User: A tryptophan sits among the helical residues of this site on barrier-to-autointegration factor, a small DNA-binding protein. The binder is an antibody Fv.

Target: MTTSQKHRDFVGEPMGDKPVRCLAGIGEVLGQKLECRGFDKAYMVLGQFLVLKKDEDLFREWLNDICGANAKQSQDCFECLREWCDAFL

Starting binder: VH: QVQLVQSGAEVKKPGASVKVSCKASGYDVLYFLTHWVRQAPGQGLEWMGYINPANGEAKYNEKFKGKATMTSDTSASTAYMELSSLRSDDTAVYYCARSPPTTVLFKYWGQGTTVTVSS VL: DIVMTQSPSTLSASVGDRVTITCKASQSIIILVAWYQQKPGKAPKLLISDADLLQSGVPSRFSGSGSGTEFTLTISSLQPDDFATYFCQQDATMSATFGQGTKLEIK

A model of the two together, with the target as the first chain:
């Protein structure tokens, strides 16, 4: 399996009010930086993902710009949100 | 590769106006803000405002309200800033810069446009 | 409005020196500060965001730190290419505000 347990746990249910750190690829450091910018809930990052029309390059560049996510972290977060959207939207 | 290319240097007399352009390439302008930053000779950087190409709305530093007008032509991937009623203290280099929609982090800058206002 | 105050205004140093530039915000901006380098006749270059995030392609001798109202940019071993003017900028609002700049000169 190439996906993390964090990814599987996130995509298996509605996200509700889950903290941003519940997203795959978003650990304590990136989560703190996102929270400092007002992105404290996973649904807020989903909102930006949808505004960027689920475009991989736009979303991953944005995530790098606002919290410093590296290539793996931004890929993991993108795939997590894409799969969640495929299941629930 | 992201690139911002500005129009050439301008020499103007007091009372005239000038319109500086900033042509973007390598990205879709609809997903970013275009800012304008001025630098008077020997001085620091001063943020003037931004234009949001997605909705055509601008936000101005209070100091430049009524002096600067920021617009965009999304079909040409070009942002504009017009300065009116020019005075000698409007002499500066004017930069455009791009930010993501939720920050004012300027990773990409135009080369700058020198505007000189002299009698 | 958030005011960013840099110190010193001018810093003279030699190649190999460790240098530190300080920026103070008039109110807490948490970690939301950026640092830029500018050489004469050139546009500024983003070095650091979020107080300590080094931008891609920036040498590792550059580092940033701080939180709240006080922030520092450090160059651990000054190189000839590092003589330039440095600006801090608050990123806590959508109305960017720069410090007045610090000119780093060869001693």
């Amino acid at each position: 399996m190439t996906t993390s347990q964090k990814h599987r746990d996130f995509v298996g249910e509605p996200m509700g009010d889950k903290p941003v750190r519940c997203l795959a690829g978003i650990g304590e450091v990136l989560g703190q930086k996102l929270e400092c910018r007002g992105f404290d809930k996973a649904y807020m990052v989903l909102g930006q993902f949808l505004v960027l029309k689920k475009d991989e390059d736009l979303f991953r560049e944005w995530l790098n710009d606002i919290c410093g996510a590296n290539a793996k972290q931004s890929q993991d977060c993108f795939e997590c949100l894409r799969e969640w959207c495929d299941a629930f939207l | 590769q992201v690139q911002l290319v500005q129009s050439g240097a301008e020499v103007k007399k007091p009372g005239a106006s000038v319109k500086v352009s900033c042509k973007a390439s390598g990205y879709d302008v609809l997903y970013f803000l275009t800012h304008w930053v001025r630098q008077a000779p020997g001085q620091g950087l001063e943020w003037m405002g931004y234009i949001n190409p997605a909705n055509g709305e601008a936000k101005y530093n209070e100091k430049f309200k009524g002096k600067a007008t920021m617009t965009s032509d999304t079909s040409a991937s070009t942002a504009y800033m017009e300065l009116s009623s020019l005075r000698s203290d409007d002499t500066a280099v004017y930069y455009c810069a791009r930010s993501p929609p939720t920050t004012v982090l300027f990773k990409y800058w135009g080369q700058g446009t020198t505007v000189t206002v002299s009698s | 409005d958030i005011v960013m105050t840099q110190s010193p205004s001018t810093l003279s140093a030699s190649v190999g020196d460790r240098v530190t530039i300080t920026c103070k915000a008039s109110q807490s901006i948490i970690i939301l500060v950026a640092w830029y380098q500018q050489k004469p006749g050139k546009a500024p270059k983003l070095l650091i965001s979020d107080a300590d995030l080094l931008q891609s392609g920036v040498p590792s001798r550059f580092s940033g730190s701080g939180s709240g109202t006080e922030f520092t940019l450090t160059i651990s071993s000054l190189q000839p290419d590092d003589f330039a003017t440095y600006f801090c900028q608050q990123d806590a609002t959508m109305s960017a505000t720069f410090g007045q700049g610090t000119k780093l000169e060869i001693k």

How do they meet?

Advisor: Every structure and binding effect here is a model prediction, not an experimental finding. Numbering is sequential along each chain. Binder residues are marked heavy or light, and all others are the target's.

The heavy chain covers that tryptophan, Trp62, along with Leu52, Leu58 and the acidic Glu61 and Asp65. The light chain faces Cys36 and the basic Lys33 and Arg37. Each step is compared with the reference, the best design so far.

User: Light Ile31 rests against Cys36. Does light I31F improve binding, or is it a liability?

Advisor: It's a predicted liability. The ring touches Lys33 and Cys36, and Lys33 switches its salt bridge from light Asp52 to light Asp50. The added bulk may disturb that charge network.

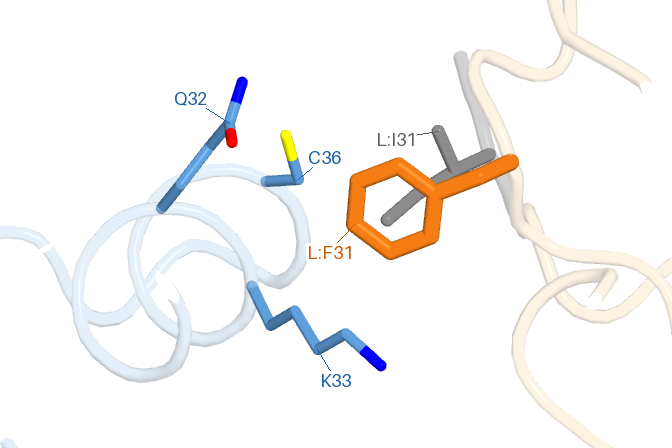
Light I31F near Gln32, Lys33 and Cys36, with the old side chain gray, the new one orange and target residues blue. Here and below, any dashes link polar atoms that lie close in one sampled model; only those that persist from model to model count as bonds in the text.

User: Light Asp91 forms a salt bridge with Arg37. Explain briefly how light D91H changes binding.

Advisor: It sharply erodes predicted binding, and no reliable pose emerges. Histidine is mostly uncharged, so it probably cannot replace the acid as the arginine's partner.

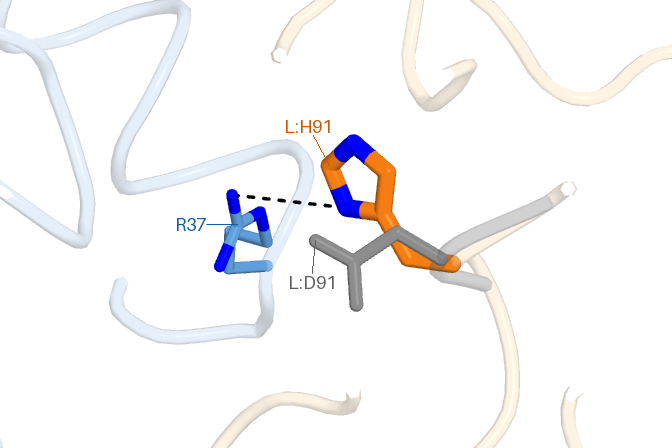
Light D91H beside Arg37.

User: Light Leu53 touches Lys33, Cys67 and Gly68. With light L53K, would binding get stronger?

Advisor: No, it is predicted to weaken greatly. The lysine touches Gly68 and hydrogen-bonds to the Asn64 backbone, but light Asp52 loses its bridge to Lys33. A positive charge near Lys33 may be unwelcome.

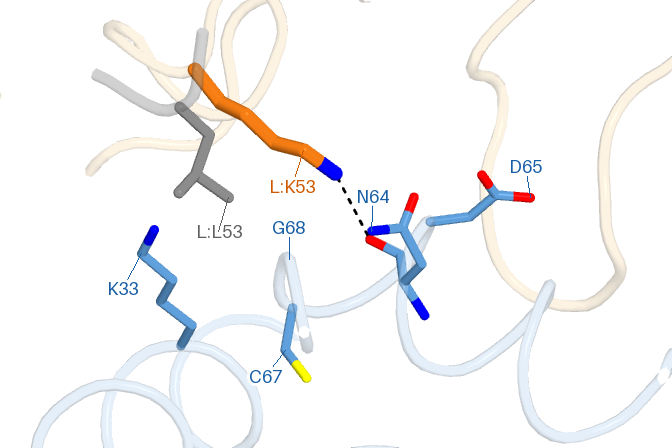
Light L53K among Lys33, Asn64, Cys67 and Gly68.

User: Back at light Ile31, against Cys36, does light I31E leave binding intact?

Advisor: No, it badly impairs modelled binding. The glutamate pairs with Lys33, but the bridges from light Asp50 to Arg37 and light Asp52 to Lys33 disappear. Another acid seems to compete with those already in place.

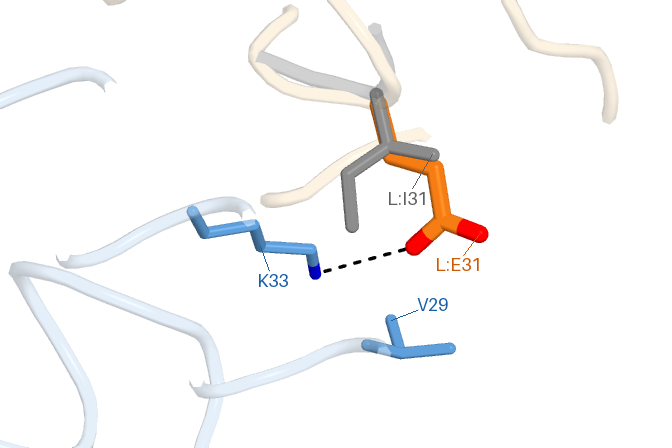
Light I31E near Val29 and Lys33, with the old binder laid onto the new pose.

User: Heavy Phe32 lies against Leu58. Is heavy F32E an improvement or a liability?

Advisor: A liability, by prediction. The glutamate finds no lasting contact, heavy Thr102 loses its hydrogen bond to Trp62, and Glu61 trades heavy Arg98 for other partners. Leu58 likely prefers a nonpolar neighbour.

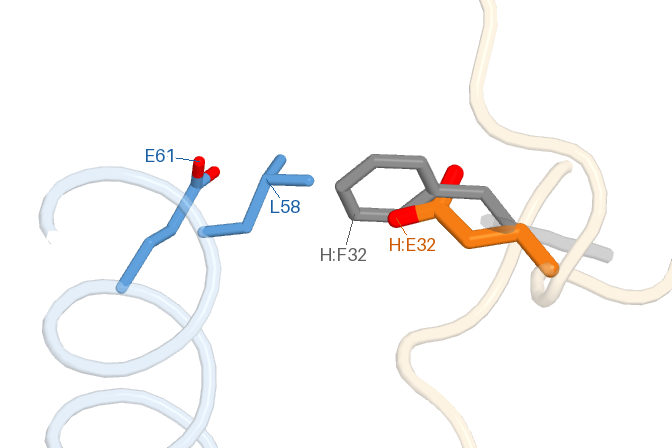
Heavy F32E with Leu58 and Glu61.

User: Heavy Val104 has no stable contact with the target. How does heavy V104N change binding?

Advisor: It boosts predicted binding and joins the reference. The asparagine has no stable contact either. Light Asp50 gains a backbone hydrogen bond with Lys33 while heavy Thr103 leaves Ile66, but these shifts don't clearly explain the gain.

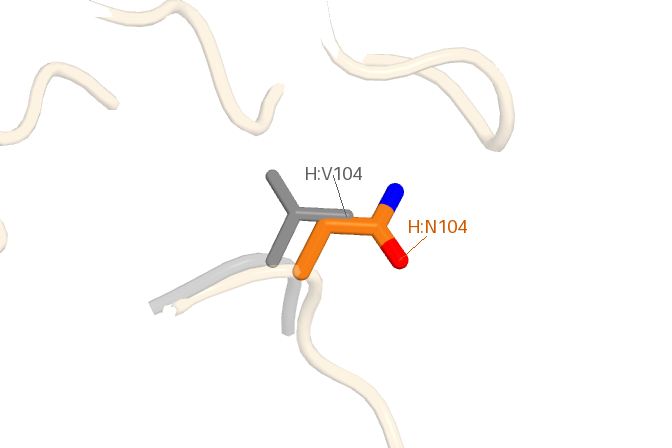
Heavy V104N, with no target residue near enough to draw.

User: If light L53T replaced the leucine touching Lys33, Cys67 and Gly68, would binding strengthen?

Advisor: No, it is expected to stay about the same, so the leucine remains. Threonine hydrogen-bonds to Lys33, perhaps offsetting the lost packing.

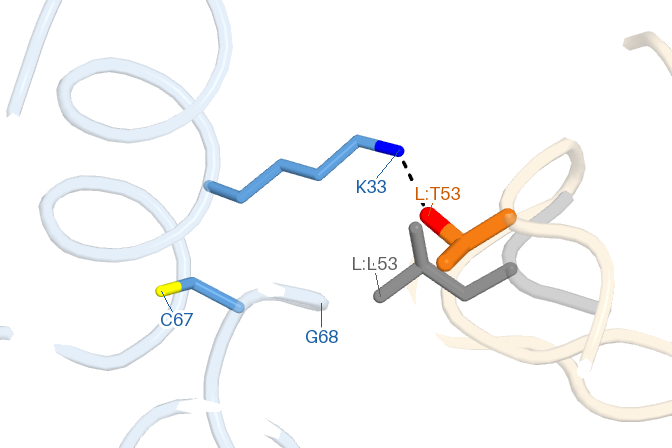
Light L53T beside Lys33, Cys67 and Gly68.

User: Heavy Lys107 forms a salt bridge with Asp65. Does heavy K107R leave binding intact?

Advisor: No, it severely impairs predicted binding. The bridge survives, but light Asp50 loses its backbone bond with Lys33 and light Leu53 leaves Cys67. The broader charged group may nudge the interface, though the contacts hardly explain so large a drop.

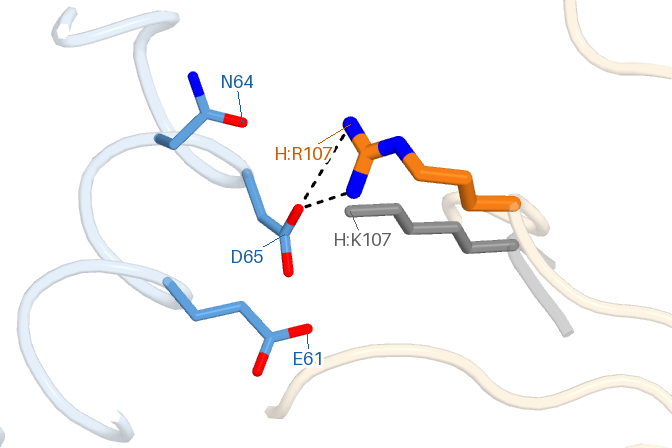
Heavy K107R near Glu61, Asn64 and Asp65.

User: Heavy Pro101 sits against Trp62 and shares a backbone hydrogen bond with it. Does heavy P101A help or hurt?

Advisor: Neither; it's neutral in the model and isn't kept. Alanine gives up both contacts while heavy Thr103 reaches Arg37, suggesting the proline's contribution is replaceable.

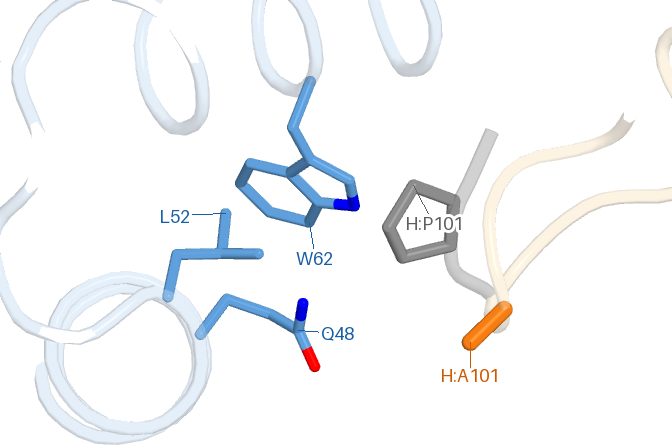
Heavy P101A with Gln48, Leu52 and Trp62.

User: Light Leu32 leans on Arg37. What does light L32F do to binding?

Advisor: It greatly erodes computed binding. The ring touches both Cys36 and Arg37, but light Ile31 loses Cys36 and heavy Pro101 loses Trp62. It is probably too bulky for this space.

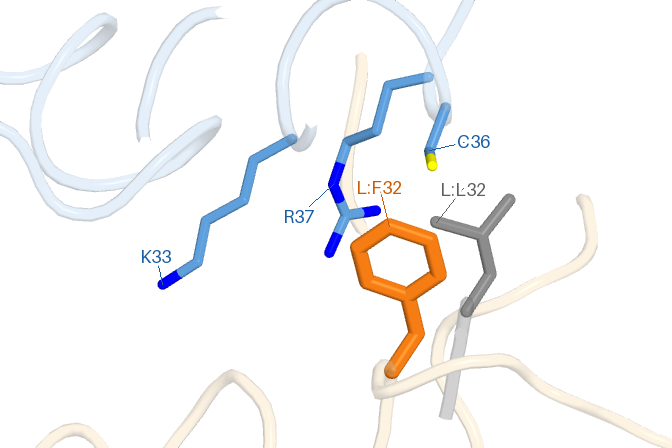
Light L32F beside Lys33, Cys36 and Arg37.

User: Would binding get stronger with light L53S, replacing the leucine against Lys33, Cys67 and Gly68?

Advisor: No, it is predicted to be far weaker. Serine hydrogen-bonds to Lys33 as threonine does, but light Asp50 loses its backbone bond there. Threonine's methyl group may preserve some useful nonpolar bulk that serine lacks.

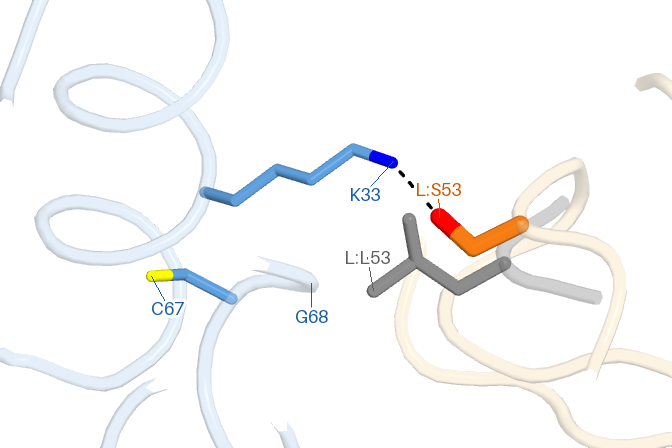
Light L53S with Lys33, Cys67 and Gly68.

User: In the reference, heavy Tyr31 covers Leu52, Lys53 and Leu58. Does heavy Y31E leave binding intact?

Advisor: No, predicted binding falls steeply, and the pose becomes uncertain. This largely nonpolar patch likely suits a broad ring much better than a carboxylate, which is costly to take out of water.

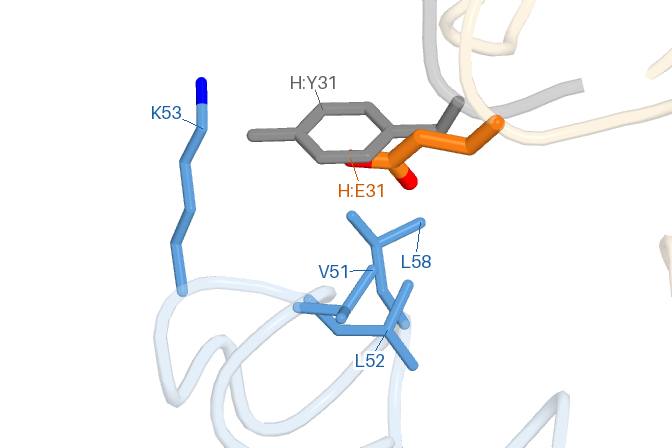
Heavy Y31E near Val51, Leu52, Lys53 and Leu58.

User: Light L53Y puts a ring where leucine meets Lys33, Cys67 and Gly68. Improvement or liability?

Advisor: A large predicted liability. Tyrosine keeps Gly68 and hydrogen-bonds to Asn64, but leaves Lys33 and Cys67. Taken together, the variants suggest this position prefers a branched, moderately sized side chain that stays on Lys33.

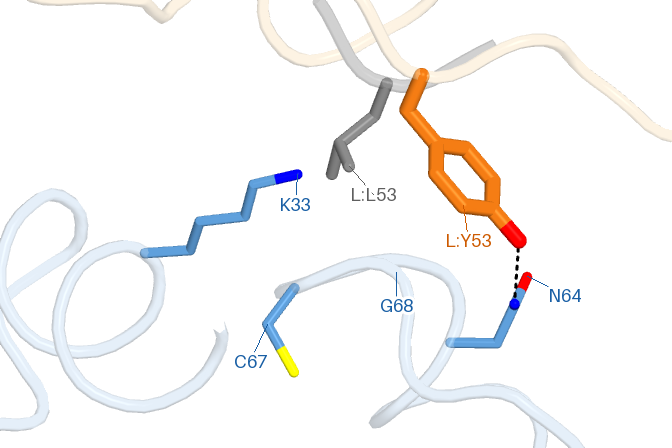
Light L53Y among Lys33, Asn64, Cys67 and Gly68.

User: Light D91S removes an aspartate paired with Arg37. How does binding change?

Advisor: It erodes sharply in the prediction. Serine hydrogen-bonds to Arg37, including through the backbone, but offers no salt bridge. Since histidine also fares badly, the negative charge appears to be what matters.

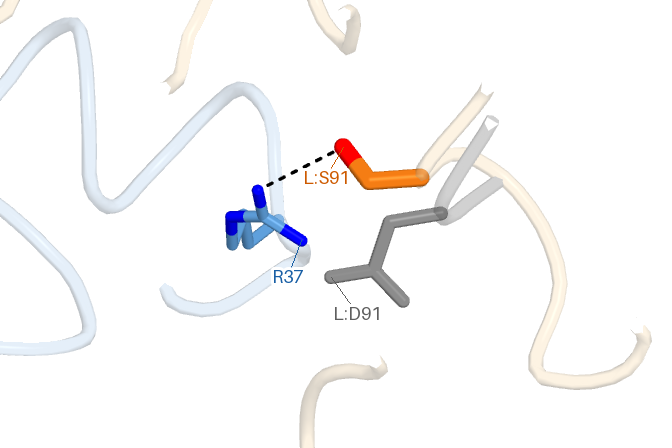
Light D91S beside Arg37.

User: Light Leu53 contacts Lys33, Cys67 and Gly68, while light Ala96 has no regular target partner. Would light L53T and light A96P together strengthen binding?

Advisor: Yes, predicted binding gets stronger, and both enter the reference. Threonine again hydrogen-bonds to Lys33, the proline makes no lasting target contact, and heavy Lys107 gains a hydrogen bond to Asn64. Because light L53T alone is neutral, the proline seems to make the difference, alone or with the threonine, perhaps by stiffening the third light-chain binding loop.

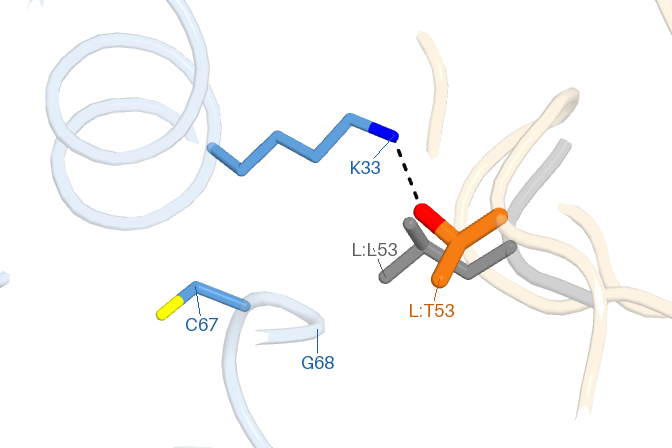
Light L53T near Lys33, Cys67 and Gly68.

User: Light Ile31 now touches Lys33 and Cys36, and light Asp52 bridges to Lys33. Do light I31Y and light D52E together leave binding intact?

Advisor: No, they greatly impair modelled binding, leaving no dependable pose. The ring may crowd the site, or the longer acid may misplace its charge, but neither edit can be singled out.

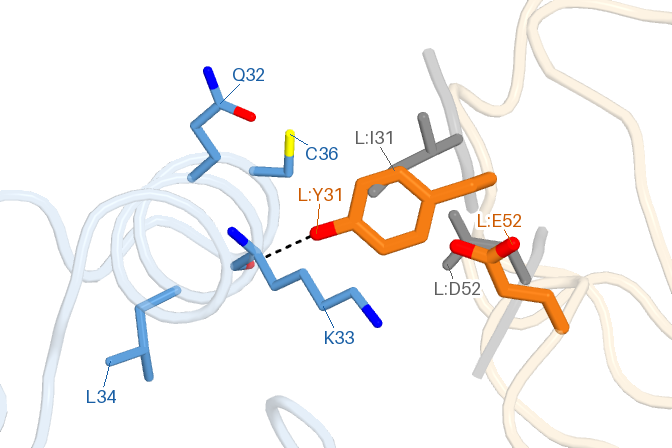
Light I31Y and light D52E with Gln32, Lys33, Leu34 and Cys36.

User: Heavy Pro100 rests on Asp65. Does heavy P100Q improve binding, or is it a liability?

Advisor: It improves predicted binding and is carried forward. Glutamine lies against Trp62 and Asp65 and hydrogen-bonds to the latter, although heavy Lys107 loses its bond to Asn64. The likely benefit is longer reach and a hydrogen-bond donor, which proline lacks.

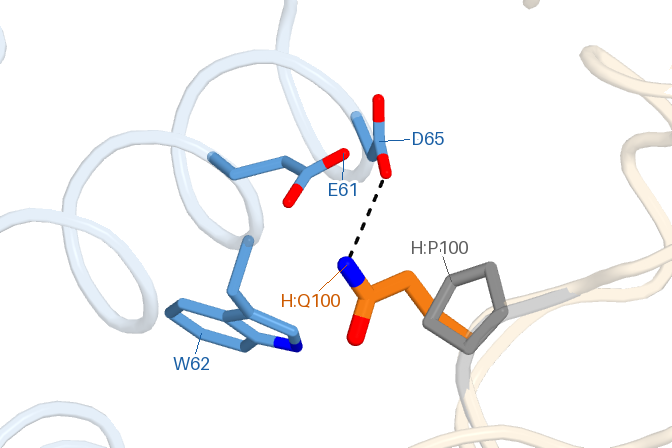
Heavy P100Q beside Glu61, Trp62 and Asp65.

User: Heavy Tyr108 only grazes Glu61. How does heavy Y108F change binding?

Advisor: It leaves predicted binding about as is, so the reference stands. Phenylalanine also just brushes Glu61, suggesting the hydroxyl contributes little.

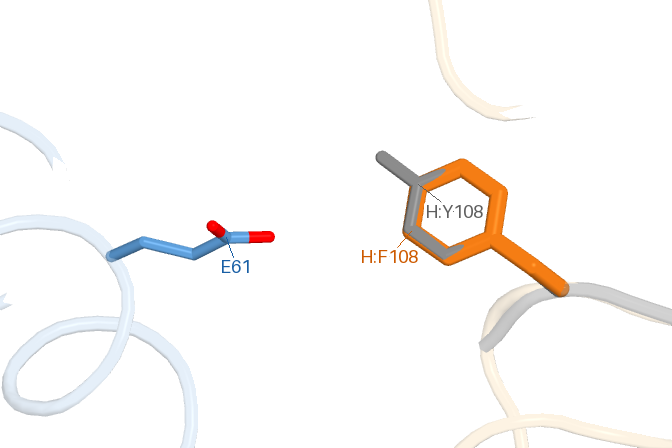
Heavy Y108F near Glu61.

User: Which design is best overall?

Advisor: The one carrying heavy P100Q, heavy V104N, light L53T and light A96P. It is predicted to bind far better than the start, with a confidently modelled interface.

Final binder: VH: QVQLVQSGAEVKKPGASVKVSCKASGYDVLYFLTHWVRQAPGQGLEWMGYINPANGEAKYNEKFKGKATMTSDTSASTAYMELSSLRSDDTAVYYCARSQPTTNLFKYWGQGTTVTVSS VL: DIVMTQSPSTLSASVGDRVTITCKASQSIIILVAWYQQKPGKAPKLLISDADTLQSGVPSRFSGSGSGTEFTLTISSLQPDDFATYFCQQDATMSPTFGQGTKLEIK

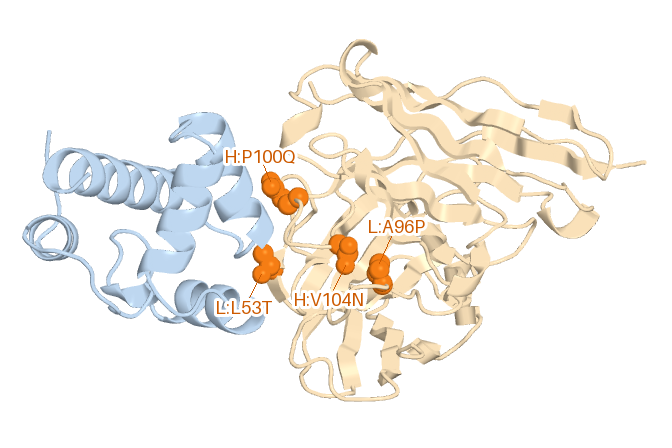
The whole final complex, with the target pale blue, the binder pale orange and side chains that differ from the start as orange spheres.

User: What does this target want from a binder?

Advisor: The predictions favor matching charges on both sides of the site. Light Asp50 and light Asp91 pair with Arg37, and light Asp52 with Lys33. Heavy Arg98 pairs with Glu61, and heavy Lys107 with Asp65, where lysine is preferred to arginine.

They also favor aromatic rings at heavy 31 and 32 over the leucine patch, and aliphatic side chains at light 31 and 32 against Cys36 and Arg37. Light 53 suits leucine or threonine. Around Trp62, heavy Thr102 supplies a hydrogen bond, and heavy Gln100 touches the tryptophan while bonding to Asp65. Loop positions without direct contacts, such as heavy 104 and light 96, appear to matter too.

The predictions argue against acids on the leucine patch or at light 31, rings at light 31, 32 or 53, lysine or serine at light 53, and removing the charge at light 91. A new contact helps little if it displaces those around it.